The binder covers a largely hydrophobic patch of helix, strand and loop, edged with charged side chains, on a biotin carboxylation domain-containing protein from Adineta.

Target sequence: MFKSVLIANRGEIVIRVARTLRQLGIESIGIYSEADRYSDHVIAVDRAIELKGAPSGEIYLHGDLIIEIAKKEKAEAVFPGYGFLSENADFAQDCESAGLCFIGITSEQI

Starting minibinder, 79 residues: MDRRLESGVVLFAISKALIPDIFKDDPRLRALLARKMIGELKKLREESKGSPELKELAEELLKDSERIYREAIEEARRR

In silico complex, binder last:
């Protein structure tokens, strides 16, 4: 089983995913923009990493930065949630090319 | 077999946790998604025969998804 998963999202979905990962014995790594520094999802994950280098409103769309941090923090997989990069095929491919498993949420696709 | 199957287990565990809340007002959609998860979890269980841990998790997720399906269908019939 994965030892750690980076959750590339914000807000309530991160809280719920972190809870599920904990039940599976998987470490959750969260990210946040400066604007979300005091958001509940930051304290709900096992580790939270502030991302800089882009405007706060664009941090969760910055795929290269997210991959860089996931590798630095030794995450084994990335879960994008919904929105942001969740349907971005290039990001999914970039994760796999970087040795990160992309865990895509599939609600309507088969 | 390993990372793909593990990814599937994690994905369906997350989906099971999220679907009732995100789609709380749409029981027909919940039933549709649960039915799709059931089909995929049966495949995952079959593919996980070499890993007792993954097979057990897939069976548990399958039981939970079937419960979600039944409850969603019952709610849809009441509406």
């Amino acid at each position: 089983m994965f030892k750690s998963v980076l959750i590339a999202n914000r807000g309530e979905i991160v809280i719920r995913v972190a809870r599920t990962l904990r039940q599976l014995g998987i470490e959750s790594i969260g990210i946040y923009s400066e604007a979300d520094r005091y958001s509940d999802h930051v304290i709900a994950v096992d580790r939270a990493i502030e991302l800089k280098g882009a405007p706060s409103g664009e941090i969760y769309l910055h795929g290269d930065l997210i991959i860089e941090i996931a590798k630095k923090e030794k995450a084994e997989a990335v879960f994008p949630g919904y929105g942001f990069l969740s349907e971005n095929a290039d990001f999914a491919q970039d994760c796999e090319s970087a040795g990160l498993c992309f865990i895509g949420i599939t609600s309507e696709q088969i | 077999m390993d990372r793909r199957l593990e990814s599937g287990v994690v994905l369906f565990a997350i989906s099971k946790a999220l679907i009732p809340d995100i789609f709380k007002d749409d029981p027909r959609l919940r039933a549709l998604l649960a039915r799709k998860m059931i089909g995929e979890l049966k495949k995952l269980r079959e593919e996980s025969k070499g890993s007792p841990e993954l097979k057990e998790l897939a069976e548990e997720l399958l039981k939970d998804s079937e419960r979600i399906y039944r409850e969603a269908i019952e709610e849809a019939r009441r509406r």

The binder's first helix supplies most of the interface. R3, E6 and S7 gather around target F2, the nonpolar V10, L11, I14 and L18 lie along the patch, and D21 forms a salt bridge with target R16. Target residues are always marked as such, and all others are the binder's.

Structures and outcomes alike are computed, with changes in binding judged by a model's score for the interface rather than by experiment. Each variant is made from, and compared with, the best design so far, called the parent.

What happens with R3->N, V10->D, L11->Y and L29->F? The set is predicted to be very harmful, and the binder cannot be placed reliably. In the parent, V10 rests on target F2 and I103, and L11 on target I103 and I105. Burying aspartate among these nonpolar groups is a plausible cost, though no mutation is isolated.

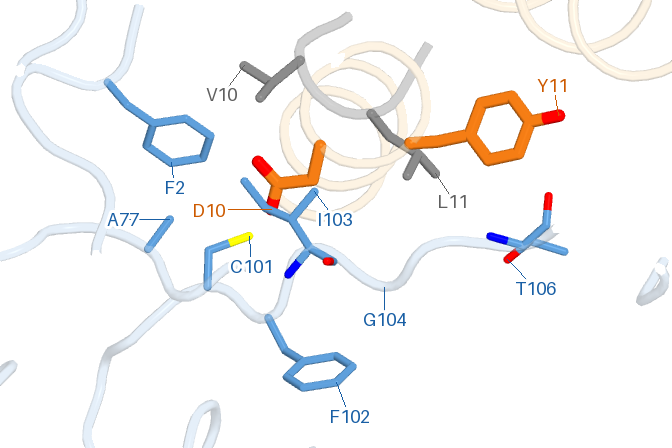
V10->D and L11->Y are laid onto the parent's pose near target F2 and I103, with old side chains gray, new ones orange and target residues blue. Throughout, dashed lines are the polar contacts of just the one model drawn; the description keeps to bonds found in a majority of the models.

How does L33->E fare? It is predicted to be harmless, with no gain, so the parent stays. Neither side chain at this second-helix position holds a contact with the target, which may be why a charge is tolerated. Elsewhere, I22 parts from target Y82.

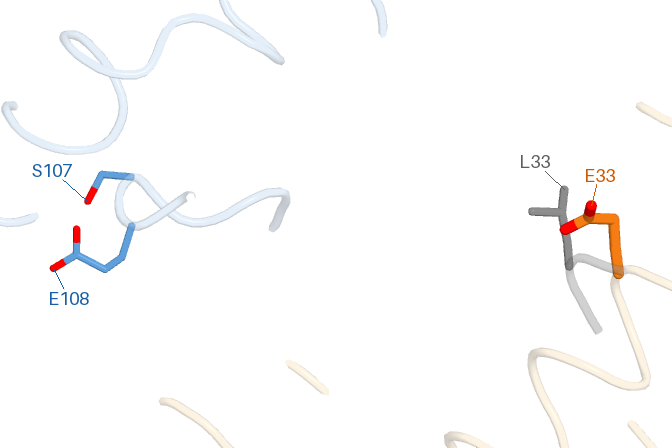
L33->E is shown near target S107 and E108.

What follows from R3->Y, S7->E, L18->P and L33->F? This variant is far inferior by the score and has no dependable pose. It replaces the arginine that pairs with target E76 and the leucine that meets target I13 and R16. Proline, lacking a backbone NH, may also distort the first helix.

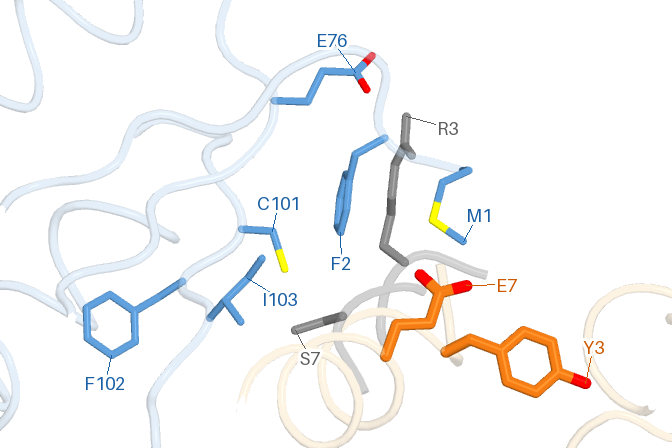
R3->Y and S7->E are overlaid on the parent's pose beside target F2, E76 and I103.

And R3->V with A13->H? The pair is predicted to be strongly harmful, leaving the binder's position uncertain. Valine cannot reproduce the salt bridge to target E76, while histidine adds bulk where alanine only grazes target T20 and L24. Either could be responsible.

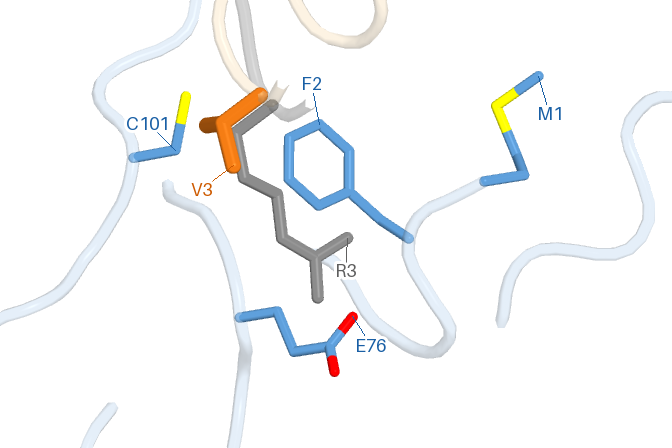
R3->V appears with target M1, F2, E76 and C101.

What do R3->K and V9->W do? By the score they make a much inferior design, with no trustworthy placement. Lysine keeps the charge that suits target E76 but lacks arginine's broad hydrogen-bonding head. Tryptophan is much larger than the valine that brushes target M1. Their effects cannot be separated.

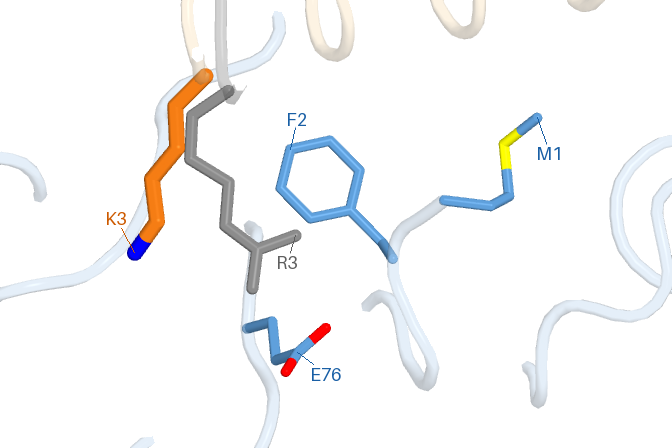
R3->K is drawn beside target M1, F2 and E76.

How about L29->R alone? It is predicted to be helpful, and this variant becomes the parent. Neither leucine nor arginine at this second-helix site touches the target consistently, so the contacts do not explain the gain.

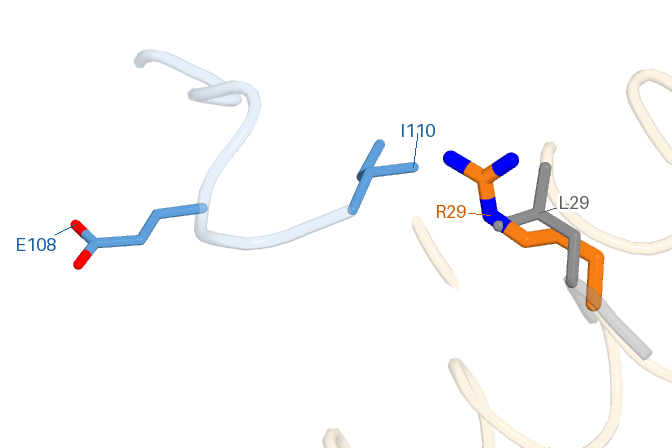
L29->R is shown near target E108 and I110.

What comes of A13->Y, S15->F, L18->W and K36->Q? Together they are predicted to be very harmful. Y13 reaches target L24, and W18 trades leucine's contact with target R16 for target I13, V17 and F79. F15 finds no regular partner, and Q36 loses lysine's hydrogen bond to the backbone of target E108. Added aromatic packing evidently does not ensure a better design.

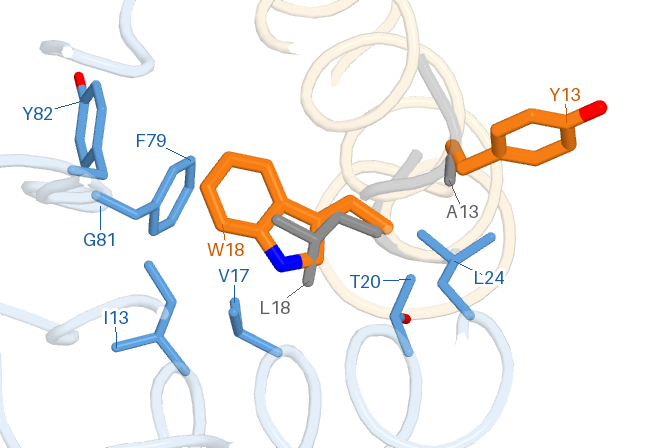
L18->W and A13->Y appear with target I13, V17, L24 and F79.

What if the only mutation is L18->D? The result is far inferior by the score. Aspartate still lies against target R16 and adds a hydrogen bond to target T20, while I14 loses its contact with that threonine. The new bond probably cannot repay the cost of stripping water from a carboxylate beside the hydrophobic patch.

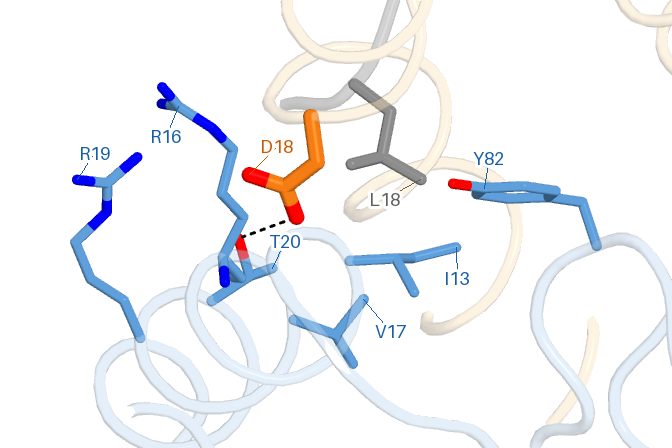
L18->D is drawn among target I13, R16, V17 and T20.

How do L11->Q and I22->L compare with the parent? The variant is superior by the score, and both mutations carry forward. Position 11 exchanges packing against target I103 and I105 for a hydrogen bond to the backbone of target G104, while position 22 loses its hold on target Y82. Glutamine may help by satisfying a polar group in the target loop, but it is not tested alone.

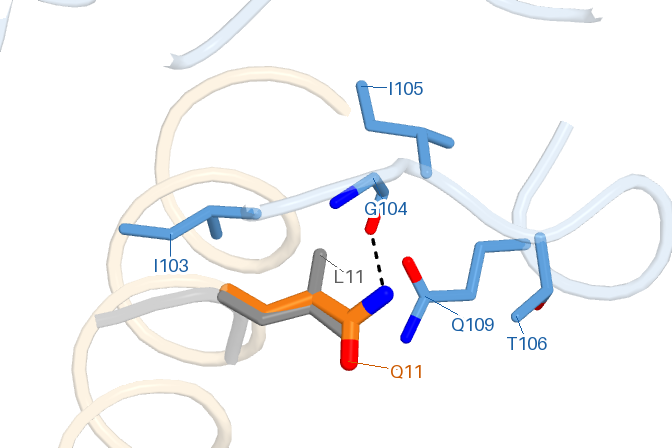
L11->Q is shown beside target I103, G104 and I105.

What is the effect of R3->M, Q11->T, I14->L and L33->Y? They are predicted to be severely harmful. The binder shifts, with L14 reaching target L21 and I103, and L18 gaining nonpolar contacts. Gone are the salt bridge to target E76, the hydrogen bond to target G104 and the one from E6 to target F2. These polar links may help keep the helix in register.

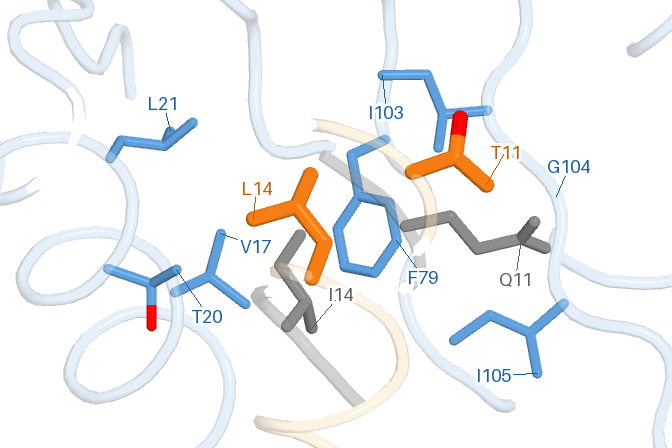
I14->L and Q11->T appear with target V17, L21, F79, I103 and G104.

What about L33->Y by itself? It is predicted to be harmful. In this parent L33 leans on target Q109, and tyrosine does the same, so the contacts offer no clear cause. The larger ring may simply fit less well.

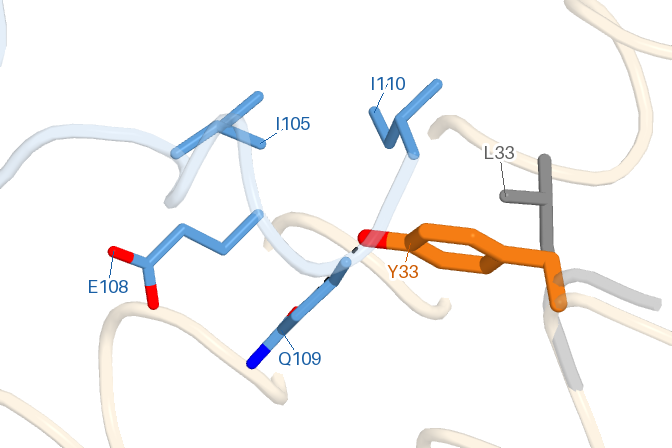
L33->Y is drawn near target E108, Q109 and I110.

Where do M1->S, F12->Q, L32->R and E46->R lead? They give a design that is superior by the score, and it becomes the parent. Position 12 only skims target Q109 before and after, and the other mutated sites have no lasting contact. Elsewhere, L57 in the third helix meets target L24, while V9 leaves target M1 and I14 leaves target T20. A more polar binder surface may be favorable, but the contacts do not settle the reason.

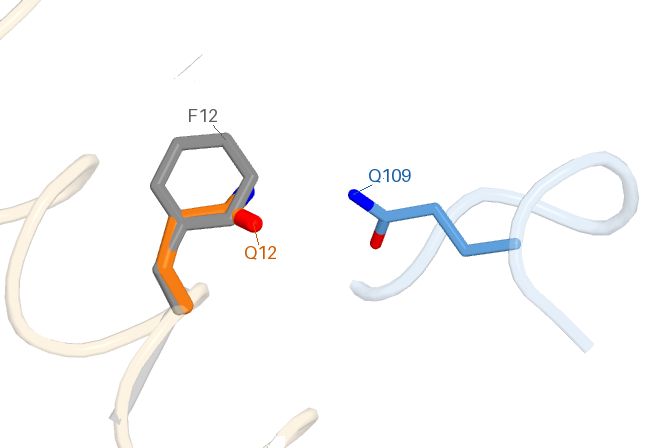
F12->Q is shown with target Q109.

What does I14->P do? It is predicted to be highly harmful. Isoleucine sits against target V17 and F79, whereas proline keeps neither contact and the binder adopts a different pose. Lost central packing and a disturbed helix probably both contribute.

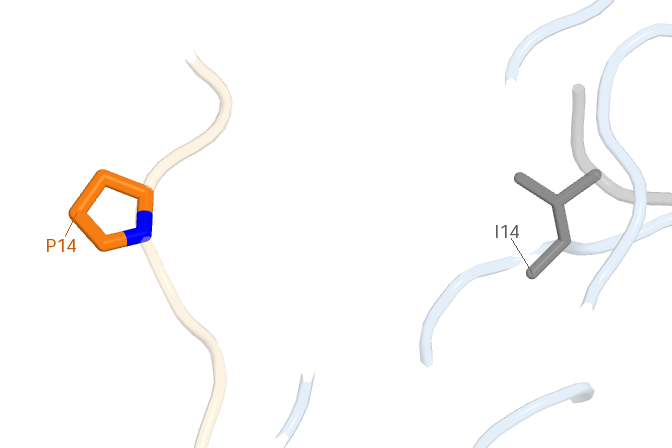
I14->P is shown with the parent laid onto the variant's pose and no target residue close enough to draw.

How do S7->A and K36->E turn out? They are about level with the parent by the score and are not kept. Alanine meets target F2 as serine does, suggesting that the hydroxyl is dispensable. E36 presses against target E108, which lysine hardly reaches, and Q11 gains packing with target G104. The added contact may offset repulsion between the glutamates.

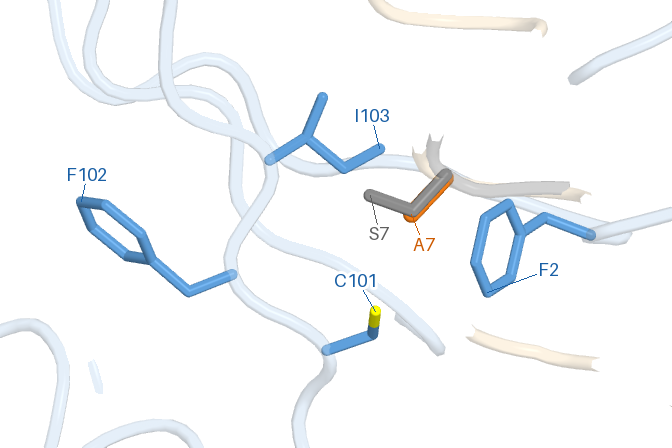
S7->A appears beside target F2, C101, F102 and I103.

What results from E6->N, I14->M, L33->V and L57->P? The variant is inferior by the score. The shorter N6 keeps the hydrogen bond to the backbone of target F2 but loses that to target M1, and R3 loses its salt bridge. M14 adds target T20 and L21 to its partners, V33 moves from target Q109 to target I110, and P57 still touches target L24. Lost polar links or a proline-strained helix could outweigh the extra packing.

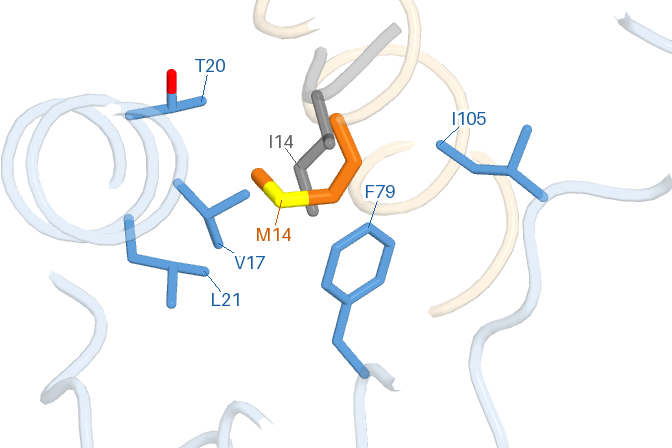
I14->M is drawn among target V17, T20, L21 and F79.

And R3->M, E6->Q, A17->R and L22->I? This combination is predicted to be very harmful. M3 stays against target F2 without a salt bridge, and Q6 hydrogen-bonds to the backbone of target F2 but no longer to target M1. R17 gains a hydrogen bond to target Q23, where alanine only grazes target R16 and T20. Both the parent's L22 and the new isoleucine contact target Y82. Weaker anchoring at the start of the helix is a reasonable but unproven explanation.

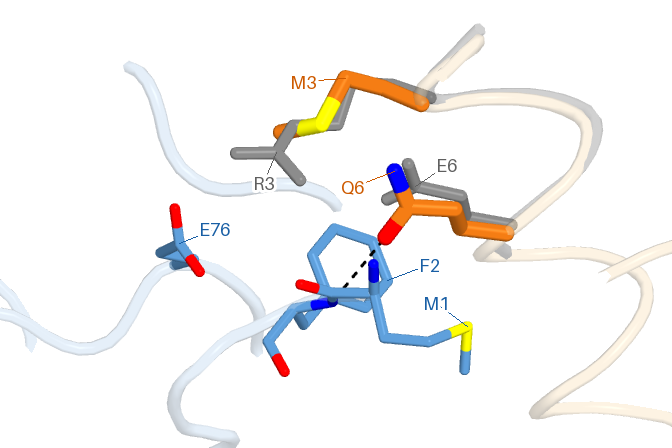
E6->Q and R3->M are shown with target M1, F2 and E76.

The best design carries M1->S, L11->Q, F12->Q, I22->L, L29->R, L32->R and E46->R. It is far superior to the start by the score, and its interface is predicted with confidence.

Final sequence: SDRRLESGVVQQAISKALIPDLFKDDPRRRARLARKMIGELKKLRRESKGSPELKELAEELLKDSERIYREAIEEARRR

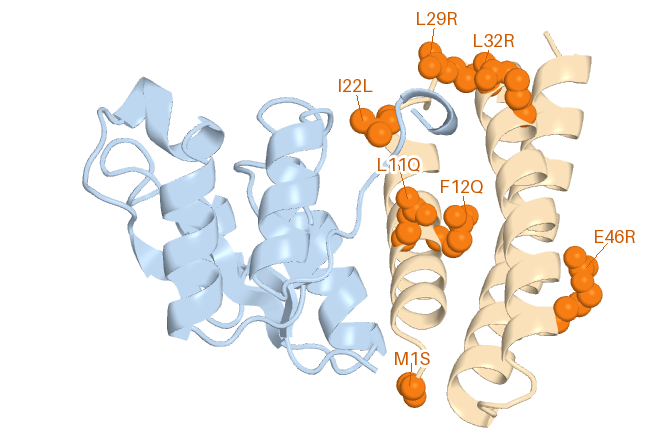
The whole final complex shows the target in pale blue and the binder in pale orange, with side chains that differ from the start as orange spheres.

The predictions favor a helix with a nonpolar middle and polar anchors. Aliphatic side chains suit the center: V10 against target F2 and I103, I14 against target V17 and F79, and L18 against target I13 and R16. At one end, R3 pairs with target E76 and E6 hydrogen-bonds to the backbone of target M1 and F2. Every variant altering either anchor does worse, though always alongside other mutations. At the other end, D21, which is never varied, pairs with target R16, and L22 covers target Y82. Q11 offers a hydrogen bond to the backbone of target G104, and a small residue suffices at position 7.

Around the rim, the favored design sets F23 against target I110, bonds R29 to that residue's backbone, and rests L33 on target Q109 and L57 on target L24. Polar side chains at positions with little target contact accompany some of the gains. The predictions argue most directly against proline at 14, aspartate at 18 and tyrosine at 33, and more tentatively against crowding the first helix with aromatic rings or trading its polar anchors for extra packing.